# Shaping a nanobody interface against a DUF3081 family protein

The target, a DUF3081 family protein or one domain of it: MDNKLTIKEFLRVFDCVRSSGKLLDNRYVLDEISAWHDYDGYTCWLGYKDVTVTLMFHGSLKIEFDKSSNYSDFTNQCLAMITANHSVKES

The starting nanobody: QVQLQESGGGLVQAGGSLRLSCAASGTTDGIIQSGWYRQAPGKEREFVATIVLDVMKHYADSVKGRFTISRDNAKNTVYLQMNSLKPEDTAVYYCAVDEDYGGDWDYWGQGTQVTVSS

Co-folded model of the target and the binder:
């Protein structure tokens, strides 16, 4: 069974890292996950070790990594971050 | 399950400004993308602006530099700041929201009239 990050999950993580992360070298960083976008807002990225996930305008993800264990760690951290964010969010 | 209520429309002279609001209620925590469209009498509805979350913004060429889209996540409200208004901006303005970041908008408001007099 393939665990692929969805665009919705990507955006939830992106929002979390941007809102709660520290700005370092034009990237927001939270829990080793970095988030950045181009100035005109057509492309967003998440990074984690050798993993880079690119969200392109009109809704496609490009996933790049060298080590599959890093991608597995990345996806697990993304899901944990989404879960923690929902638990903290007030109505 | 999302209800949208636009406000802030009205009559303004050319060169003036208006700020439109689109308040979302219901199950709003799934909203990923918000946008504004407009429709002038006898014309097709046209894209004005979108915002993904509160970050990625896109504008129609005809409004770049004059209009600004923004989102207040705490209020579940999307805004359209319209400056340097022109008579050709006259239209009914509709807000829309999307939960999937796809091609289709899941919910639409009923619209608010903006009229720009020369």
């Amino acid at each position: 069974m393939d665990n692929k990050l969805t665009i919705k999950e990507f955006l939830r993580v992106f929002d979390c890292v941007r809102s709660s992360g520290k700005l370092l070298d034009n990237r927001y960083v939270l829990d080793e996950i970095s988030a950045w976008h181009d100035y005109d807002g057509y492309t967003c990225w998440l990074g984690y070790k050798d993993v880079t996930v690119t969200l392109m305008f009109h809704g496609s993800l490009k996933i790049e990594f060298d080590k599959s264990s890093n991608y597995s760690d990345f996806t697990n951290q993304c899901l944990a971050m989404i879960t923690a964010n929902h638990s903290v969010k007030e109505s | 399950q999302v209800q949208l209520q636009e406000s802030g429309g009205g009559l303004v002279q050319a060169g003036g400004s208006l700020r439109l609001s689109c308040a979302a209620s219901g199950t709003t925590d799934g909203i990923i993308q918000s946008g504004w469209y407009r429709q002038a009498p006898g014309k097709e509805r046209e894209f004005v602006a979108t915002i993904v979350l509160d970050v990625m913004k896109h504008y129609a060429d005809s409004v770049k530099g004059r209009f600004t889209i923004s989102r207040d996540n705490a209020k579940n409200t999307v805004y359209l700041q319209m400056n340097s208004l022109k008579p050709e901006d006259t239209a009914v303005y509709y807000c829309a929201v999307d939960e999937d970041y796809g091609g289709d908008w899941d919910y639409w408001g009923q619209g608010t009239q903006v009229t720009v007099s020369s």

The site combines a helical face, where hydrophobic I7, L11 and F14 lie among charged K8, R12, D15 and R18, with strands and loops bearing Y39 to C44 and L55 to H58. All structures are computed, and every effect on binding is a judgement drawn from a modelled interface, not a measurement. Numbering is sequential along each chain, not by antibody convention, and residues below are the binder's unless assigned to the target.

## 1. Positions 32 and 58

The first variant changes I to L at position 32 (CDR1) and H to G at position 58 (CDR2). The starting design has no reliable pose, so its contacts are unknown. According to the prediction, the variant binds better, and it becomes the working design. L32 rests against target K8, L11 and R12, while G58 grazes target F57. Leucine may fit the helix better, or glycine may relieve crowding.

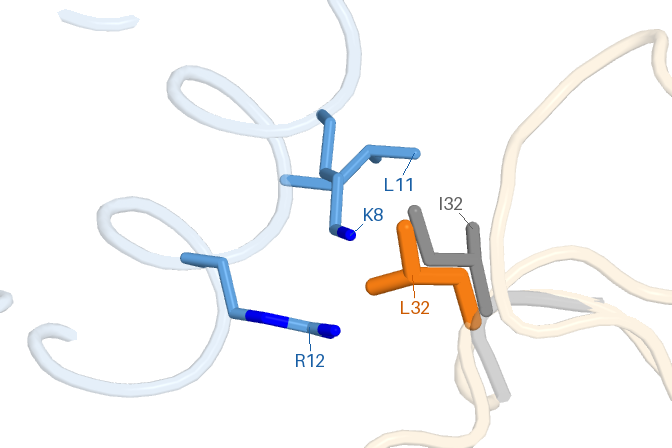
I to L at position 32 beside target K8, L11 and R12, with the old side chain gray, the new orange and target residues blue. In every panel, a dashed line is a polar contact in that particular model; the text counts only contacts that most of the models share.

## 2. Position 30

G to R at position 30 (CDR1) replaces a residue whose backbone hydrogen-bonds to target R12. Benchmarked against the working design, the variant ranks higher for predicted binding and is kept. R30 retains that bond, adding a salt bridge to target D15 and a hydrogen bond to target S19. Its long, positive side chain probably helps by reaching partners that glycine cannot.

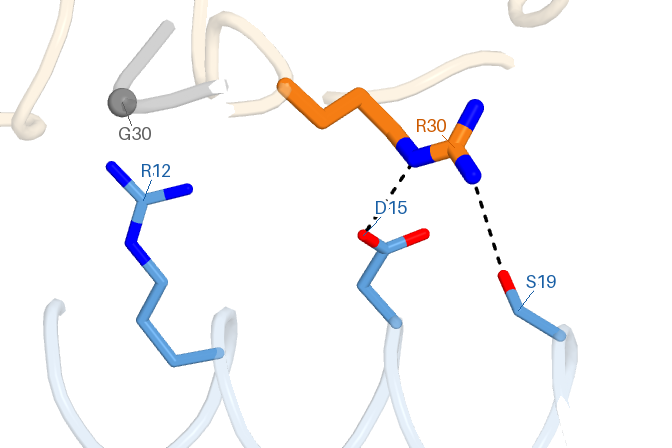
G to R at position 30 with target R12, D15 and S19, the old binder superposed on the new pose.

## 3. Positions 57 and 104

K to W at position 57 (CDR2) accompanies D to E at position 104 (CDR3). K57 only brushes target G41, Y42 and F57; D104 has no stable contact. The variant behaves as an improved binder in the model, and both mutations are carried forward. W57 lies against target D40 and G41, with a backbone hydrogen bond to the latter, and neighbouring V55 and M56 repack. E104 remains unengaged, so better seating of CDR2 is the likelier, though unisolated, cause.

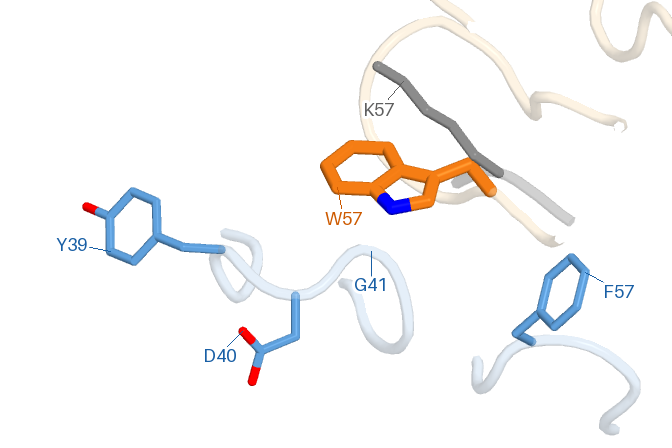
K to W at position 57 with target Y39, D40, G41 and F57.

## 4. Positions 58 and 101

The mutations are G to A at position 58, which grazes target F57, and Y to R at position 101 (CDR3), which covers target I7 and L11. According to the prediction, they make the binder worse at holding the target, and both are dropped. A58 meets target F57, but R101 finds no steady partner. Lost hydrophobic cover plausibly outweighs the added packing.

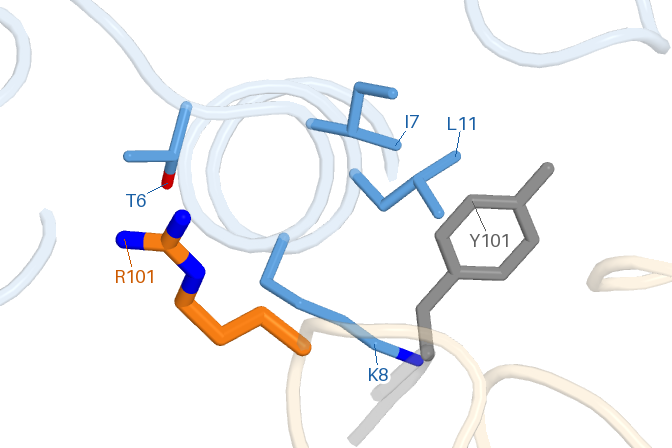
Y to R at position 101 with target T6, I7, K8 and L11.

## 5. Position 100

D to N at position 100 (CDR3) neutralises a residue salt-bridged to target K8 and R12. The computed outcome for target engagement is essentially no change, so D100 stays. N100 still touches target K8 and hydrogen-bonds to target R12, suggesting that the charge is dispensable.

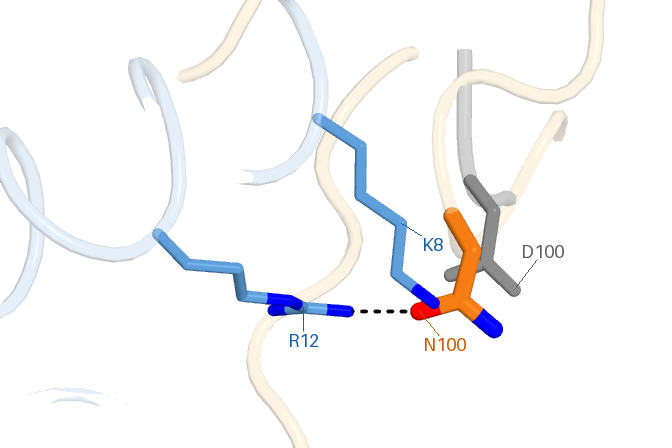
D to N at position 100 with target K8 and R12.

## 6. Positions 32 and 101

L to E at position 32 joins Y to F at position 101. L32 contacts target L11 and R12, and Y101 target I7 and L11. The variant is predicted to bind far worse than the working design and is discarded. No reliable pose remains. Placing a charge against target L11 seems more disruptive than removing a hydroxyl, although the two are not separated.

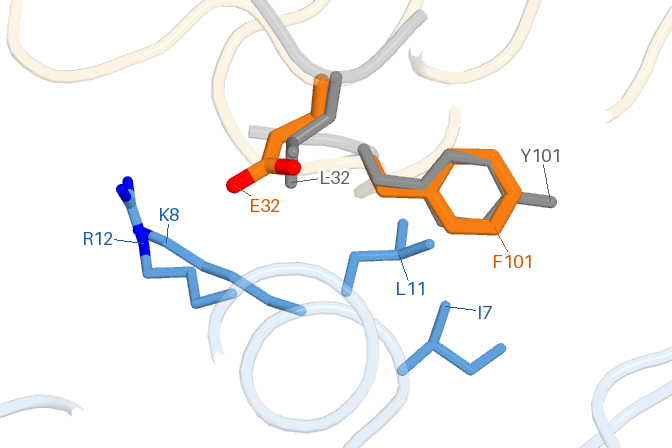
L to E at position 32 and Y to F at position 101 with target I7, K8, L11 and R12.

## 7. Positions 57 and 100

This variant changes W to T at position 57, against target D40 and G41, and D to E at position 100, bridging target K8 and R12. It ranks far below the working design for predicted binding and is rejected. T57 only skims the target, E100 bridges only target K8, and R30 loses target D15 and S19. Either mutation could shift the pose.

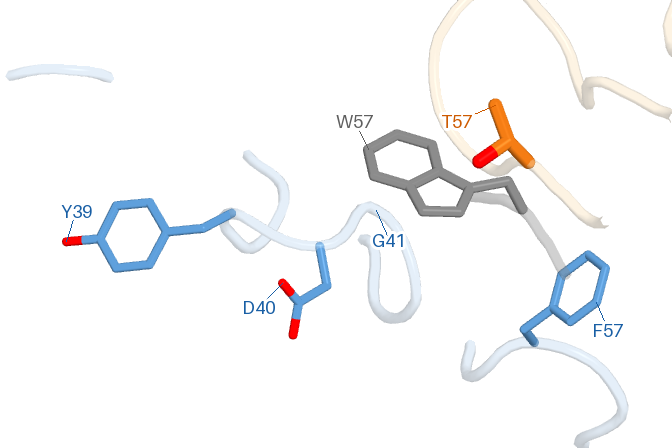
W to T at position 57 with target Y39, D40, G41 and F57.

## 8. Positions 55 and 100

V to T at position 55 (CDR2) is paired with D to E at position 100. V55 sits against target F14 and H37, and D100 bridges target K8 and R12. The variant behaves as a severely compromised binder in the model and is dropped. T55 keeps both contacts, but E100 loses target R12 and R30 loses target S19. A hydroxyl in hydrophobic surroundings, an overlong acid, or both may be responsible.

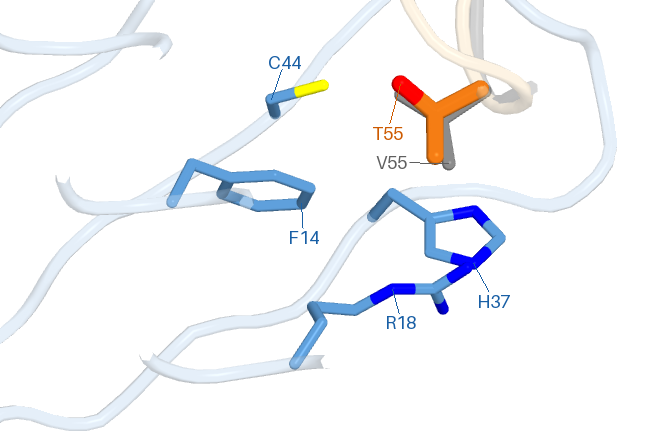
V to T at position 55 with target F14, R18, H37 and C44.

## 9. Positions 33 and 100

Q to E at position 33 (CDR1), which lacks a steady contact, accompanies D to N at position 100, which bridges target K8 and R12. The pair is predicted to make the binder better at holding the target and enters the working design. E33 touches and hydrogen-bonds to target H58, while N100 behaves as in variant 5. Since N100 alone is neutral, the gain points to E33, whose carboxylate may be a better acceptor for histidine.

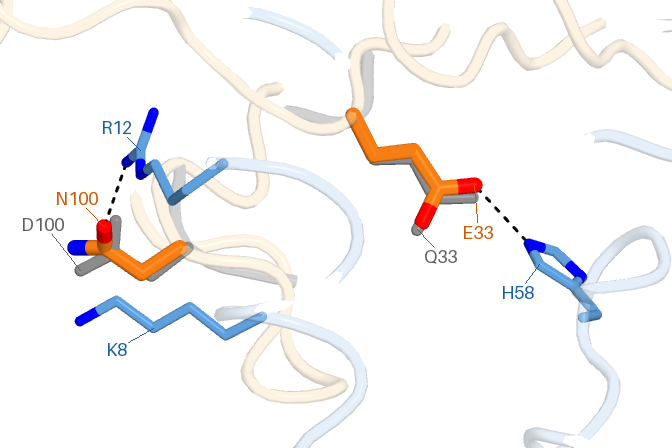
Q to E at position 33 and D to N at position 100 with target K8, R12 and H58.

## 10. Positions 99 and 100

CDR3 receives E to Q at position 99, which brushes target R12, and N to R at position 100, which contacts target K8 and R12. The computed outcome for engagement is a large loss, and neither is kept. Both new residues are unengaged, E33 loses its hydrogen bond, and Y101 leaves target L11. Making the loop more positive probably repels it from this basic patch.

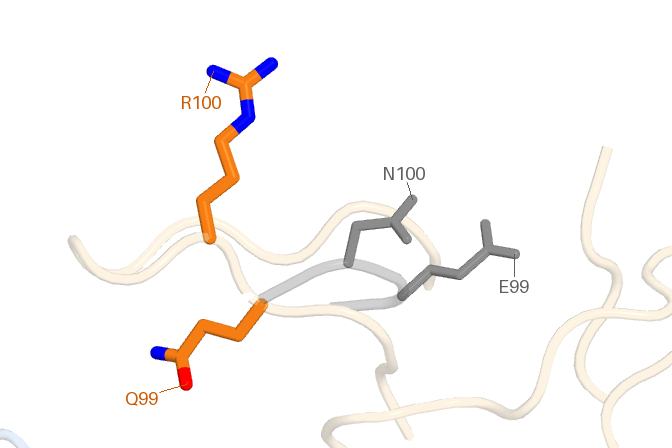
E to Q at position 99 and N to R at position 100, the old binder superposed on the new pose, with no target residue near enough to draw.

## 11. Positions 53 and 100

L to E at position 53 (CDR2) joins N to W at position 100. L53 lies against target D15, and N100 against target K8 and R12. According to the prediction, the variant binds far worse than the working design, which stands. It cannot be placed reliably, perhaps because target D15 repels E53 or tryptophan is too bulky.

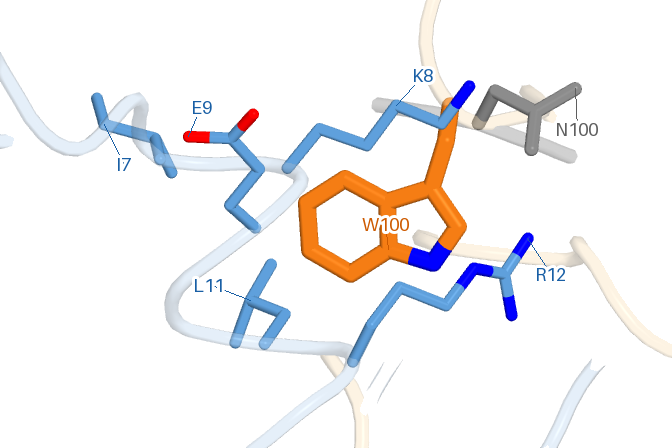
N to W at position 100, superposed on the earlier pose, with target I7, K8, E9, L11 and R12.

## 12. Positions 57 and 100

The mutations are W to P at position 57, against target D40 and G41, and N to E at position 100, against target K8 and R12. Benchmarked against the working design, the variant ranks far lower for predicted binding and is discarded. P57 meets target Y42 instead, E100 bridges only target K8, and R30 loses target D15 and S19. Proline lacks a backbone hydrogen-bond donor, and M56 takes over the bond to target G41, suggesting that CDR2 slips.

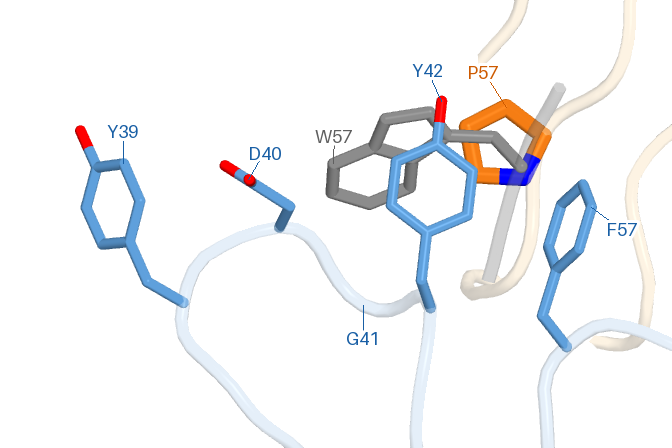
W to P at position 57 with target Y39 to Y42 and F57.

## 13. Position 32

L to M at position 32 alters the residue nestled among target K8, L11 and R12. The variant behaves as a much weaker binder in the model, so leucine stays. M32 misses target K8, and R30 loses its backbone bond to target R12. So large a penalty implies that shape matters here as well as hydrophobicity.

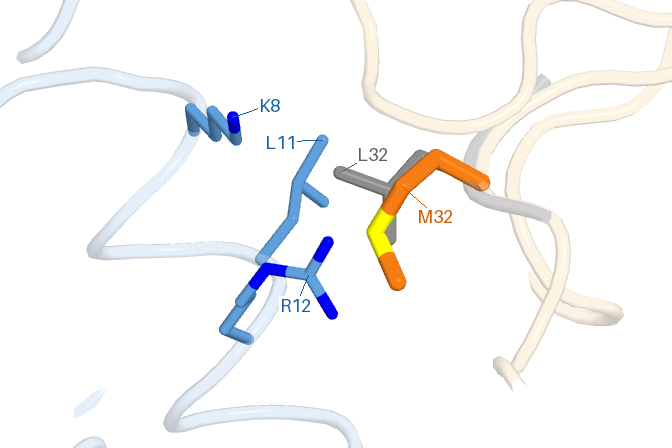
L to M at position 32 with target K8, L11 and R12.

## 14. Positions 29 and 100

D to Q at position 29 (CDR1) accompanies N to D at position 100. D29 grazes target R12 and H86; N100 contacts target K8 and R12. According to the prediction, the binder is about as good at holding the target, and the working design is unchanged. Q29 hydrogen-bonds to target R12 and D100 regains both salt bridges. The contacts do not explain the absence of a gain.

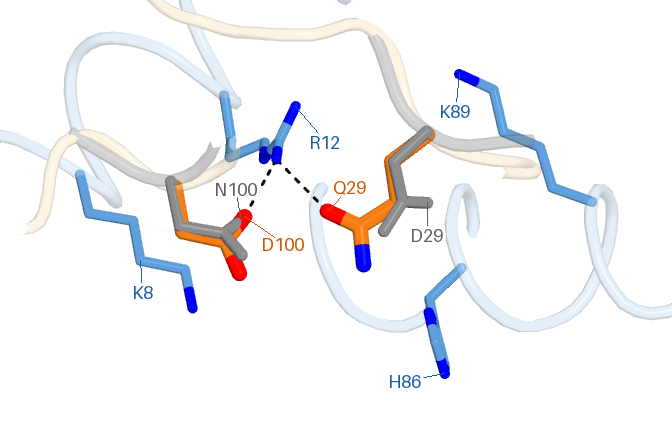
D to Q at position 29 and N to D at position 100 with target K8, R12, H86 and K89.

## 15. Positions 32 and 53

This variant changes L to P at position 32, against target K8, L11 and R12, and L to I at position 53, against target D15. The computed outcome for engagement is a large loss, and both leucines stay. P32 retains only target K8, I53 moves to target L11 and F14, and R30 and N100 lose their bonds to target R12. Proline may distort CDR1, though I53 could contribute.

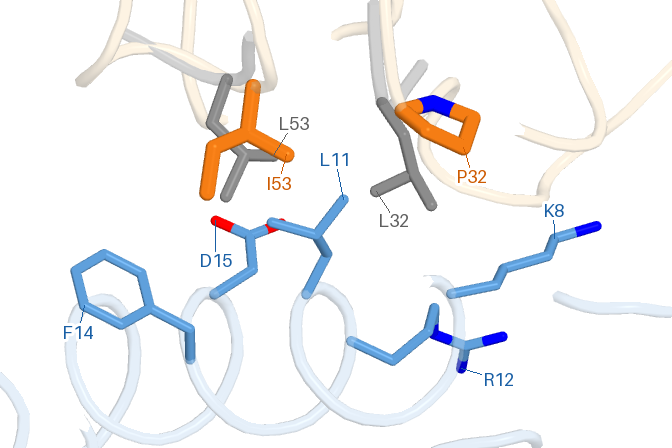
L to P at position 32 and L to I at position 53 with target K8, L11, R12, F14 and D15.

## 16. Positions 57 and 100

W to P at position 57, against target D40 and G41, now joins N to D at position 100, against target K8 and R12. The variant is predicted to bind far worse than the working design and is rejected. P57, M56 and R30 rearrange much as in variant 12, and D100 bridges only target K8. Because aspartate is tolerated elsewhere, proline is the probable cause.

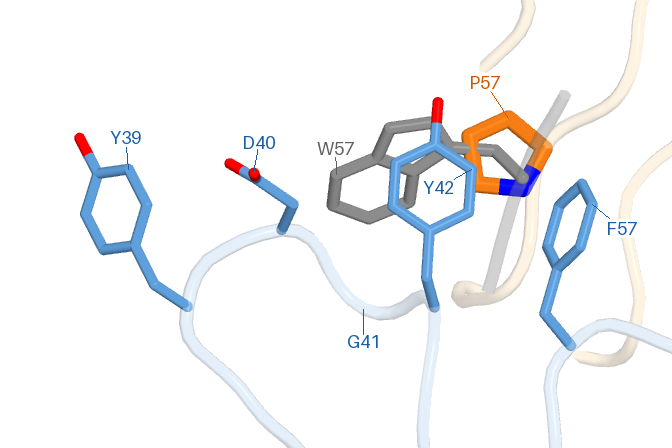
W to P at position 57 with target Y39 to Y42 and F57.

## What the target wants from a binder

The best design is variant 9, with a confidently modelled interface and far better predicted binding than the start: QVQLQESGGGLVQAGGSLRLSCAASGTTDRILESGWYRQAPGKEREFVATIVLDVMWGYADSVKGRFTISRDNAKNTVYLQMNSLKPEDTAVYYCAVDENYGGEWDYWGQGTQVTVSS

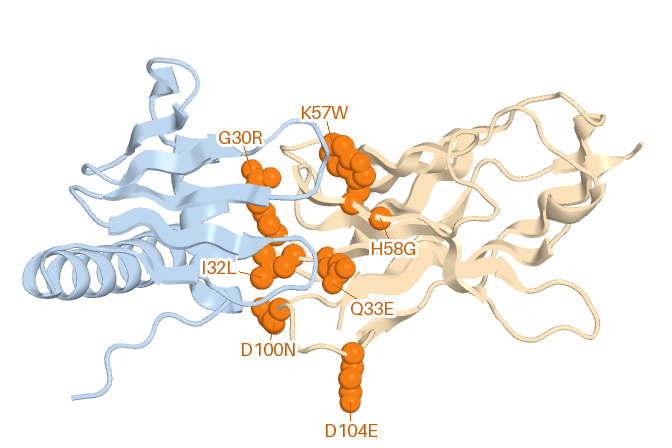
The final complex, target pale blue and binder pale orange, with side chains that differ from the start as orange spheres.

On the helical face, the predictions favour arginine at position 30 to reach target D15 and S19, and leucine at position 32 and tyrosine at position 101 to cover target L11. Beside target K8 and R12, position 100 suits a short polar residue, N or D. At the loops, they favour glutamate at position 33 for target H58 and tryptophan at position 57 against target D40 and G41. V55 and M56 supply hydrophobic packing, and D54 pairs with target R18, although positions 54 and 56 are never varied.

The predictions disfavour even methionine at position 32. From paired mutations, and so less certainly, they also argue against proline at positions 32 and 57, acids at 32 and 53, threonine at 55 and 57, arginine at 101, and longer side chains at 100.